Target, a toxin from Bacteroidota (possibly a single domain of it): MATKDEVESFLAELHAKLKIRDVIYKPRGKNQQTLLDLEITSLQRTKEIESLTVSDYSEGPLDEILDKGTDMWVFGINIKGKEVYIKLSKGIPDGPVICHSFHVAEHKMKYPFKK

Starting nanobody, numbered sequentially along the chain, as is the target: QVQLQESGGGLVQAGGSLRLSCAASGTIFNVLLSGWYRQAPGKQREWVAGIDFTGEIDYADFVKGRFTISRDNAKNTVFLQMNSLKPEDTAVYYCNREFFSGDGIIDPWGKGTQVTVSS

A model of the two together, with the target as the first chain:
Amino acid sequence: MATKDEVESFLAELHAKLKIRDVIYKPRGKNQQTLLDLEITSLQRTKEIESLTVSDYSEGPLDEILDKGTDMWVFGINIKGKEVYIKLSKGIPDGPVICHSFHVAEHKMKYPFKK
Amino acid sequence: QVQLQESGGGLVQAGGSLRLSCAASGTIFNVLLSGWYRQAPGKQREWVAGIDFTGEIDYADFVKGRFTISRDNAKNTVFLQMNSLKPEDTAVYYCNREFFSGDGIIDPWGKGTQVTVSS
Repeated sequence: MATKDEVESFLAELHAKLKIRDVIYKPRGKNQQTLLDLEITSLQRTKEIESLTVSDYSEGPLDEILDKGTDMWVFGINIKGKEVYIKLSKGIPDGPVICHSFHVAEHKMKYPFKK
Repeated sequence: QVQLQESGGGLVQAGGSLRLSCAASGTIFNVLLSGWYRQAPGKQREWVAGIDFTGEIDYADFVKGRFTISRDNAKNTVFLQMNSLKPEDTAVYYCNREFFSGDGIIDPWGKGTQVTVSS
């Protein structure tokens, strides 16, 4: 569980990277099927990520066993009435943000900093 | 502009194989993600397989072990090798690829290629 300040720091870095780099999307079936089901483009998906705030934070950083040192951050947003699970990592220094998950949530999410 | 062209579809008996190709033409862009999709009559289009620019691959469960996605970056082409075909694989197969253009992402679709698997 991150503090509010840690989430704000992650989002500041995310937003700074997004001004000069695109997002890399992993080829996960749930991610791509979600774009089809919600009828949104990849550009619209990127704009949703650009708009994330502390209130959207759900969980993280998560340490992935296979990618030691790679912190995963989980956010949730509503798109067209569906709760969407988003998992991001900062990527390498000076590299793009990596979106590991972008799909309809399979379980109700919790938002520690949502008022 | 970038145009996508699928080829390699056709009629095949159950248990047979086909290899689909999706060639990109037009202005050269960074390819971020390539995928195959299919749509059977009266059904929603569904994702089949994807490959990203690093070579990472994923498959829909209903094709795992039977289909293989691959690419040839020099020819801007992505392939789908389809083995052990079943009648339920009958669909129009579409290619969709994401390109970075500097002004944002474009994600065009191909026109599709028909695959028909007879029982």

All structures here are computed, and whether a change helps or harms binding is a prediction that no measurement has confirmed.

## Step 1

The starting nanobody is the first baseline. What happens on changing its aspartate 52 to tyrosine in CDR2 and aspartate 107 to phenylalanine in CDR3?

Prediction: The variant scores far below the baseline and is dropped. Asp52 originally rests against the target's Pro27, while Asp107 lies against its Ser42 and hydrogen-bonds to that residue's backbone. With both aromatic rings present, the nanobody cannot be placed reliably. Crowding or the loss of that hydrogen bond could be responsible, but the substitutions cannot be judged separately.

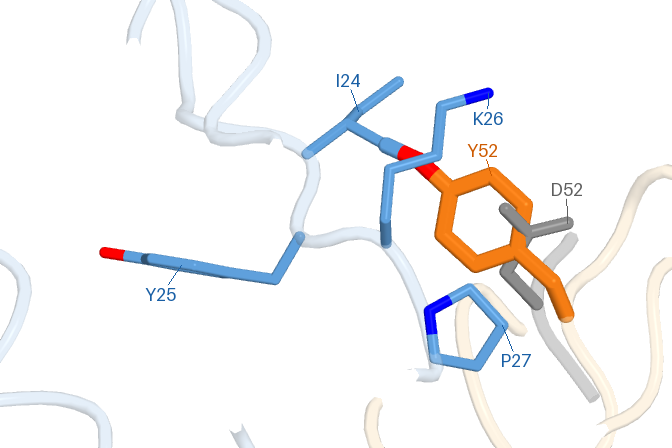
Aspartate 52 to tyrosine beside target residues Ile24 to Pro27, with the old side chain gray, the new one orange and the target's residues blue. The close-ups each come from a single predicted structure, whose polar contacts are dashed; the text counts only contacts that most of the models share.

## Step 2

How does the binder respond to changing isoleucine 105 to tyrosine in CDR3?

Prediction: It scores below the baseline, so isoleucine stays. Ile105 sits against the target's Asp22, whereas tyrosine only grazes the target's Tyr25 and Ser42. The larger, flatter side chain apparently finds no snug fit to replace the one it gives up.

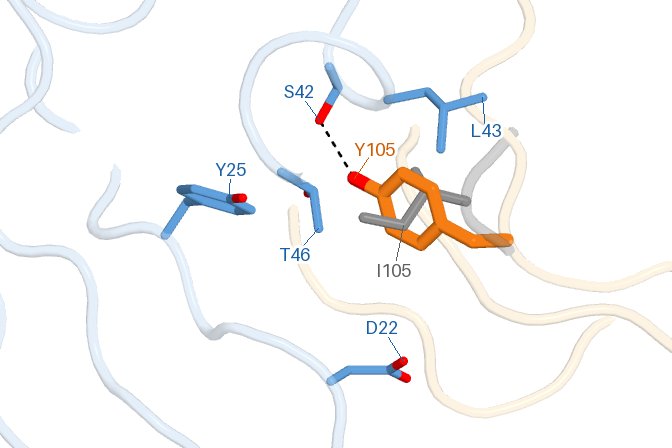
Isoleucine 105 to tyrosine, with the target's Asp22, Tyr25, Ser42 and Leu43.

## Step 3

What follows from changing aspartate 58 to asparagine in CDR2?

Prediction: The score falls below the baseline, and the substitution is discarded. Asp58 lightly touches the target's Pro27, Arg28 and Gly29, and asparagine still brushes Pro27 and Arg28. So small a difference in contacts explains little. A negative charge may be useful near the target's positive Arg28, even without a salt bridge.

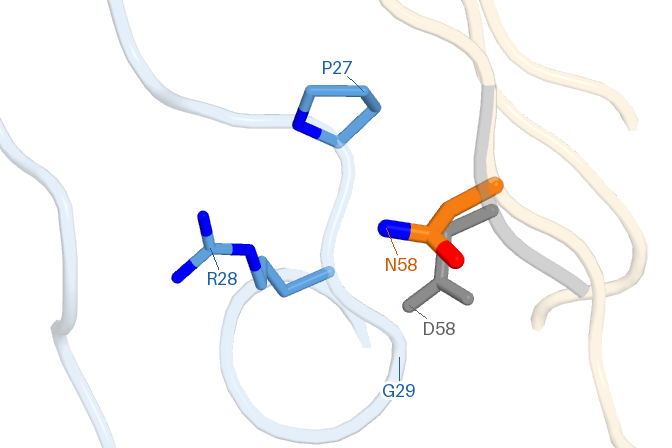
Aspartate 58 to asparagine near the target's Pro27, Arg28 and Gly29.

## Step 4

What is the effect of changing asparagine 30 to arginine in CDR1 along with glutamate 56 to aspartate in CDR2?

Prediction: The pair scores above the baseline, and both substitutions are carried forward. Asn30 has no lasting contact, but the long, positive arginine forms a salt bridge with the target's Asp22. The shorter Asp56 retains glutamate's salt bridges to the target's Lys26 and Arg28, though it gives up close packing against Lys26 and Pro27. The added charge pair is a plausible explanation, but neither substitution is tested alone.

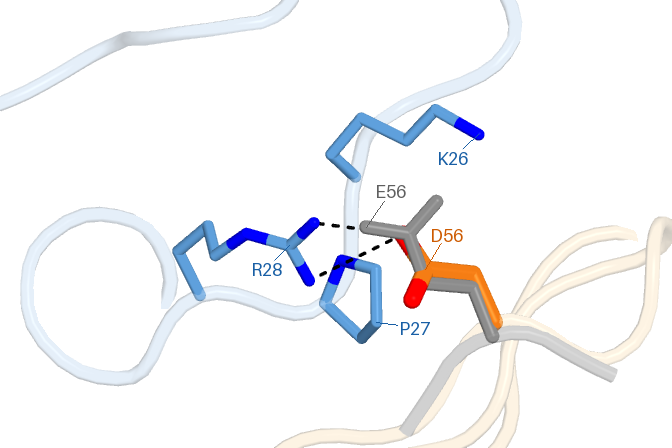
Glutamate 56 to aspartate, facing the target's Lys26, Pro27 and Arg28.

## Step 5

Where does changing isoleucine 51 to valine in CDR2 leave the design?

Prediction: It scores about level with the baseline, which is retained. Either side chain merely skims the target's Pro27, so trimming one carbon probably matters little. Elsewhere, the binder's Arg45 settles against the target's Leu36, with no evident benefit.

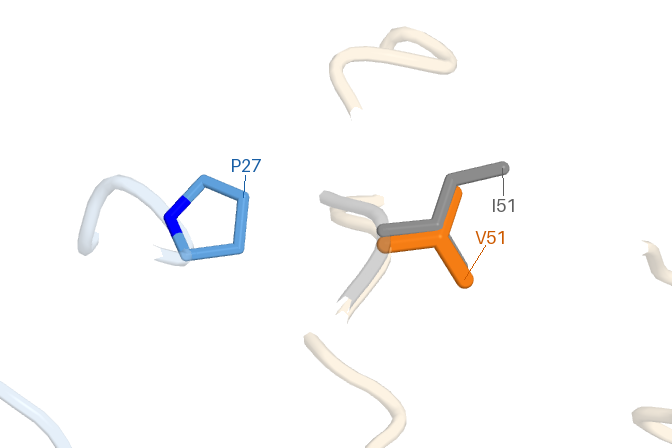
Isoleucine 51 to valine near the target's Pro27.

## Step 6

How does changing isoleucine 57 to lysine, also in CDR2, affect the result?

Prediction: The score is essentially unchanged, and isoleucine remains. Both residues make only glancing contact with the target's Pro27 and Arg28. That a positive charge can replace a hydrophobic group suggests this side chain is peripheral to the interface.

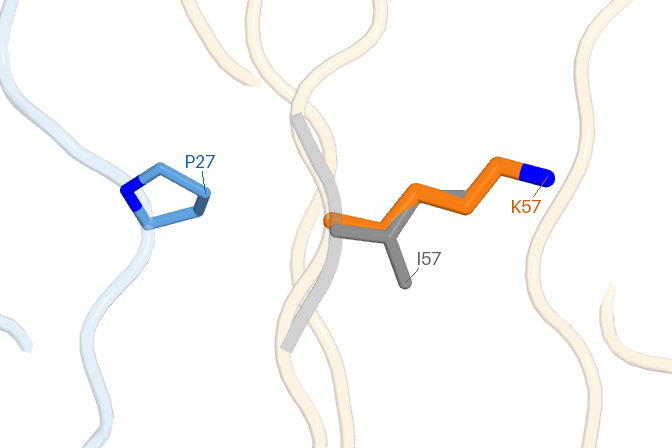
Isoleucine 57 to lysine, shown with the target's Pro27.

## Step 7

What comes of changing aspartate 52 to leucine in CDR2?

Prediction: This design lands far below the baseline and is set aside. In the current baseline, Asp52 forms a salt bridge with the target's Lys26 and leans on its Pro27. With leucine, no dependable binding arrangement emerges. Leucine is similarly branched but bulkier, and its side chain cannot hydrogen-bond, so the site seems to need a compact polar group.

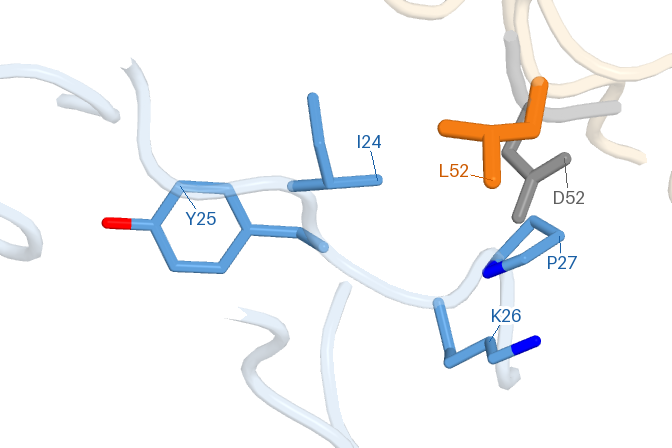
Aspartate 52 to leucine alongside the target's Ile24, Tyr25, Lys26 and Pro27.

## Step 8

What results from changing phenylalanine 53 to isoleucine in CDR2 and isoleucine 105 to leucine in CDR3?

Prediction: Together they lift the score above the baseline, and both are kept. Ile53 preserves phenylalanine's hydrophobic contact with the target's Ile24. Ile105 by now only brushes the target's Asp22, Ser42, Leu43 and Thr46, whereas leucine nestles against Ser42 and Leu43. The binder's Asp107 also gains a hydrogen bond to Ser42. Leucine's branching may suit this helix better than isoleucine or tyrosine does, although the credit cannot be divided between the substitutions.

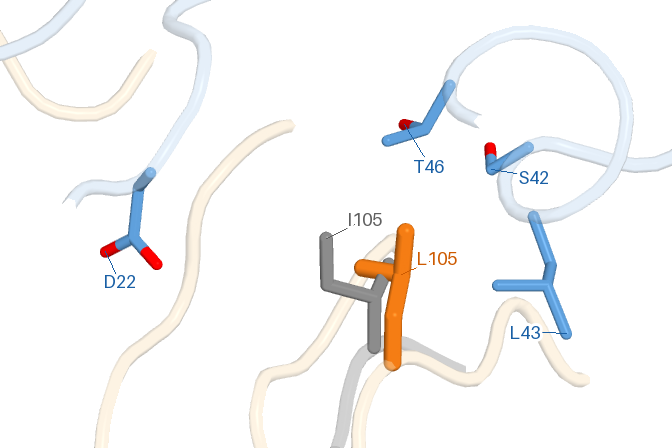
Isoleucine 105 to leucine among the target's Asp22, Ser42, Leu43 and Thr46.

## Step 9

How does the design fare on changing leucine 33 to phenylalanine in CDR1?

Prediction: It scores below the baseline, so leucine is retained. Phenylalanine keeps leucine's contact with the target's Pro27 and also reaches its Gln32, while the binder's Asp52 comes to rest on the target's Ile24. However, the binder's Glu98 loses its salt bridge to the target's Arg45, and the binder's Trp47 and Asp107 lose their packing against the target's Arg28 and Thr41, respectively. The ring seems to gain local contact by unsettling the wider interface.

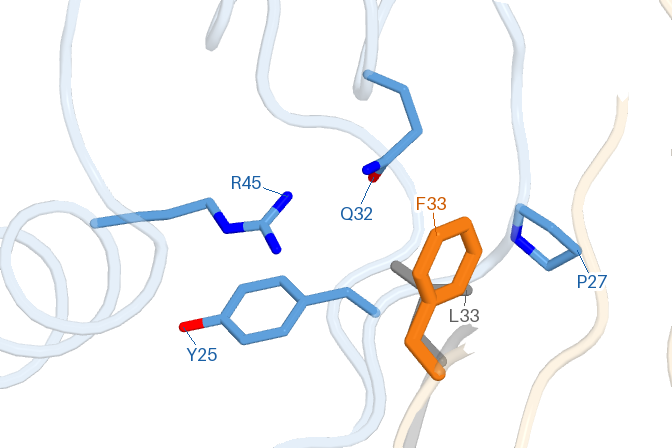
Leucine 33 to phenylalanine, with the target's Tyr25, Pro27, Gln32 and Arg45.

## Step 10

What does changing glycine 50 to asparagine in CDR2 do?

Prediction: The score drops far below the baseline, and glycine stays. Gly50 scarcely meets the target's Pro27, while asparagine presses against it. The binder's Leu33 gains contact with the target's Gln32, and its Asp58 hydrogen-bonds to the target's Gly29 backbone. Yet the binder's Trp47 packing and Asp56 salt bridge with the target's Arg28 both disappear, as does the backbone hydrogen bond between binder Arg45 and target Gln33. Glycine probably leaves room that this target loop needs.

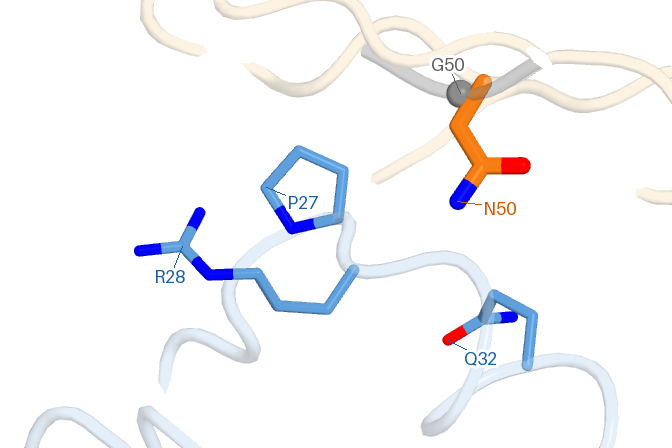
Glycine 50 to asparagine beside the target's Pro27, Arg28 and Gln32.

## Step 11

What is the outcome of changing aspartate 52 to asparagine in CDR2?

Prediction: The variant scores above the baseline and replaces it. Aspartate's salt bridge to the target's Lys26 and its packing on Pro27 give way to a hydrogen bond with the backbone of the target's Tyr25. The design advances even though the binder's Asp56 also loses its salt bridge to the target's Arg28. Asparagine is about the size of aspartate but can donate hydrogen bonds as well as accept them. Read alongside the leucine result, this suggests that compact polarity matters here more than charge.

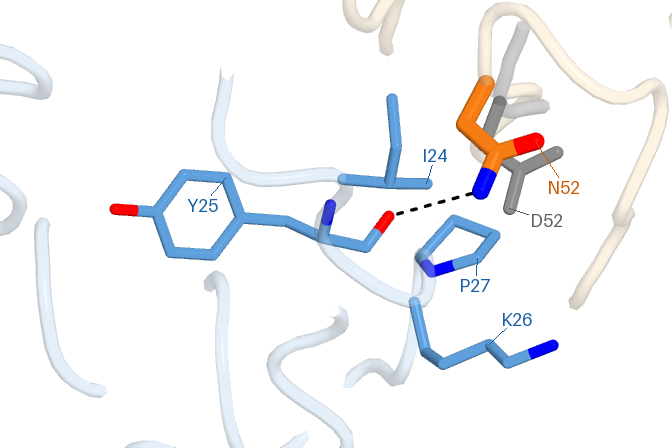
Aspartate 52 to asparagine next to the target's Ile24, Tyr25, Lys26 and Pro27.

## Step 12

What happens on combining two CDR2 substitutions, asparagine 52 to arginine and aspartate 58 to asparagine?

Prediction: The combination scores far below the baseline and is abandoned. Before it, Asn52 hydrogen-bonds to the target's Tyr25 backbone and Asp58 grazes the target's Pro27 to Gly29. Afterwards, the nanobody's placement is too uncertain for contacts to be read. A long, positive arginine may be unwelcome near the target's Lys26 and Arg28, but Asn58 is already unfavorable alone in step 3, so both may contribute.

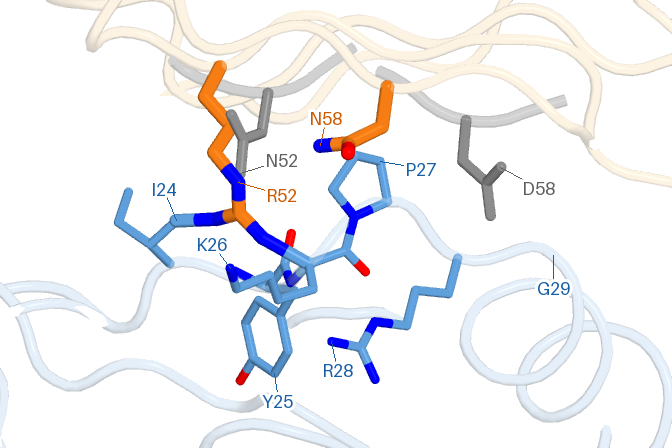
Asparagine 52 to arginine and aspartate 58 to asparagine along target residues Ile24 to Gly29.

## Step 13

How does the binder fare on changing leucine 33 to phenylalanine in CDR1 together with glutamate 98 to leucine in CDR3?

Prediction: Far below the baseline is where this pair scores, and neither is kept. Phe33 again adds the target's Gln32 to its Pro27 contact. Leu98 lies against the target's Tyr25 and Ser42, but forfeits glutamate's hydrogen bond to Ser42 and salt bridge to the target's Arg45. Despite gains elsewhere, the binder's Arg30 and Leu32 let go of the target's Asp22, and the backbone hydrogen bond to the target's Gln33 is lost. The drop exceeds that for Phe33 alone on an earlier baseline, hinting that the acid at 98 matters.

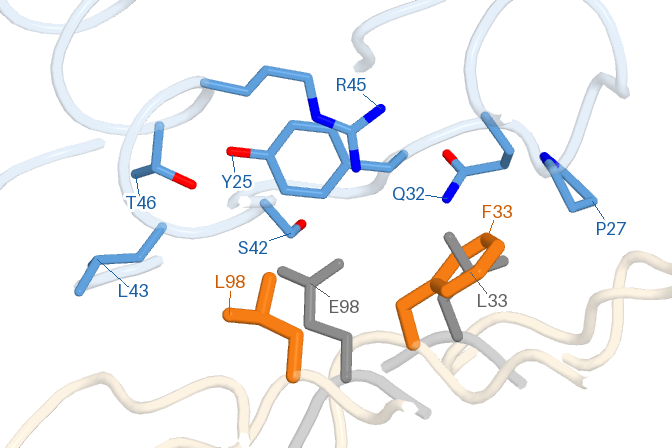
Glutamate 98 to leucine and leucine 33 to phenylalanine, with the target's Tyr25, Pro27, Gln32, Ser42 and Arg45.

## Step 14

What is the effect of changing phenylalanine 99 to valine in CDR3?

Prediction: The design scores roughly on par with the baseline, which stands. Neither side chain keeps up any contact with the target, which probably explains why removing the ring makes so little difference.

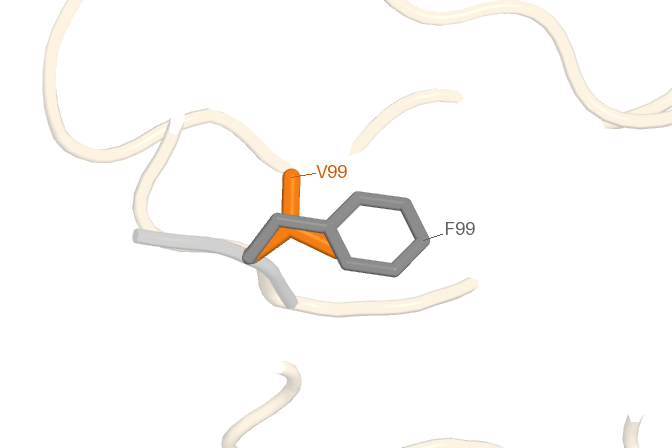
Phenylalanine 99 to valine, with no target residue near enough to be drawn.

## Step 15

What follows from changing aspartate 58 to tryptophan in CDR2?

Prediction: Tryptophan scores below the baseline and is not adopted. It lies firmly against the target's Pro27 and Arg28, where aspartate only brushes the loop, so the extra contact does not explain the result. Tryptophan and asparagine both remove the negative charge and both lower the score, which supports the inference that an acid suits this positive neighborhood.

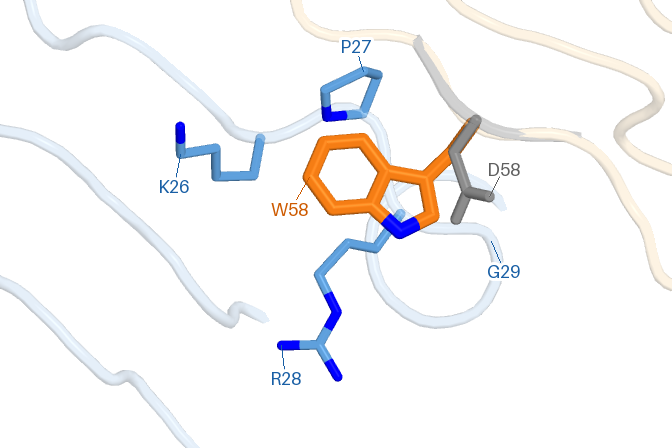
Aspartate 58 to tryptophan by the target's Lys26, Pro27, Arg28 and Gly29.

## Step 16

What comes of changing leucine 32 to phenylalanine in CDR1 and glycine 50 to glutamine in CDR2?

Prediction: The result is a score far below the baseline, and both are discarded. The nanobody shifts on the target. Residue 32 leaves the target's Asp22 for its Glu59 and Leu62. Residue 50 leaves the edge of the target's Pro27 to lie against its Lys108 and hydrogen-bond to that backbone. The binder's Arg30, Leu33 and Tyr37 lose their holds on the target's Asp22, Pro27 and Gln32, respectively. This fits a need for space at position 50, as in step 10, though Phe32 may share responsibility.

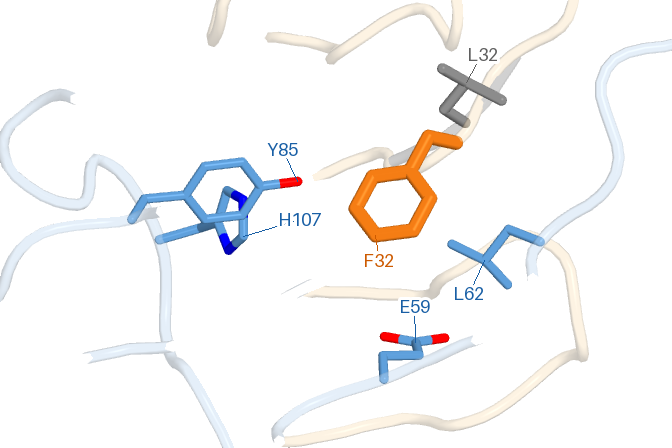
Leucine 32 to phenylalanine, with the old binder laid onto the new pose, near the target's Glu59, Leu62, Tyr85 and His107.

## Step 17

Where does changing threonine 54 to leucine in CDR2 leave the design?

Prediction: It scores above the baseline and is carried forward. Threonine hardly reaches the target's Ile24, whereas leucine packs against it, and the binder's Asn52 now does too. A longer, nonpolar side chain plausibly covers this hydrophobic strand residue more fully.

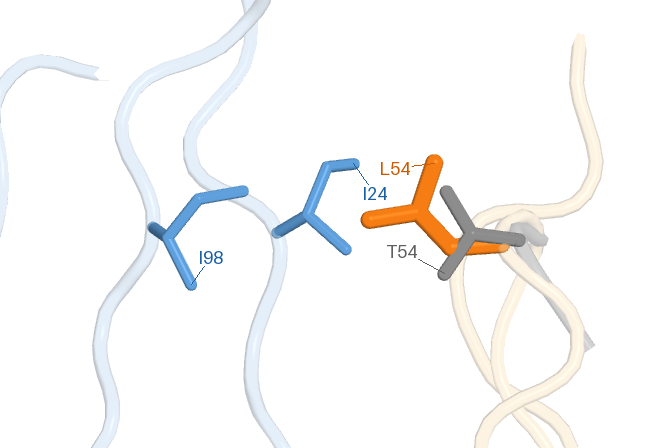
Threonine 54 to leucine, with the target's Ile24 and Ile98.

## What the predictions favor

The best design overall comes from step 17 and carries Arg30, Asn52, Ile53, Leu54, Asp56 and Leu105. It scores far above the starting nanobody, and its interface is predicted with confidence.

Final sequence: QVQLQESGGGLVQAGGSLRLSCAASGTIFRVLLSGWYRQAPGKQREWVAGINILGDIDYADFVKGRFTISRDNAKNTVFLQMNSLKPEDTAVYYCNREFFSGDGLIDPWGKGTQVTVSS

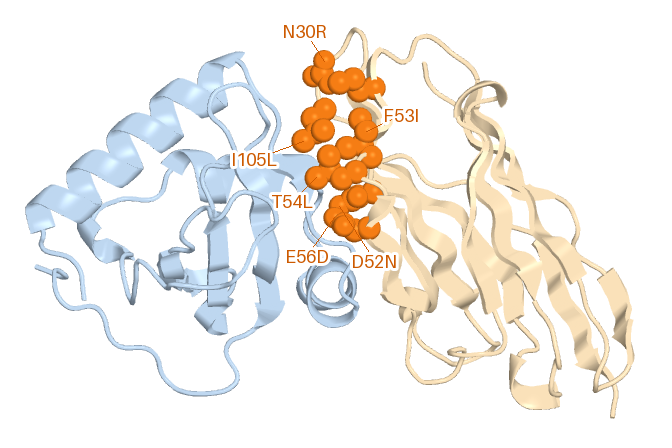
The whole final complex, with the target pale blue, the binder pale orange and the side chains that differ from the start as orange spheres.

Along the target's stretch from Asp22 to Arg28, the predictions favor aliphatic side chains at binder positions 32, 53 and 54 around Ile24, and leucine at 33 against Pro27. Binder position 52 does best with a small, neutral amide that hydrogen-bonds to the target's Tyr25 backbone. The favored charges complement the target: binder Arg30 for Asp22, Asp56 for Lys26, and Asp58 near Arg28.

On the target's helix at Ser42, Leu43 and Arg45, the favored design uses binder Leu105 for packing, Asp107 for hydrogen bonds and Glu98 for a salt bridge. The binder's framework residues Tyr37, Trp47 and Trp109, never varied here, cover the target's Gln32, Gln33 and Leu36 between them.

The predictions argue against replacing the binder's Gly50, putting a bulky residue at 52, removing the acid at 58, or placing phenylalanine at 33 or tyrosine at 105. Binder positions 51, 57 and 99 tolerate the substitutions tried. Added contact appears to help only when the rest of the interface, including its charge matching, stays in place.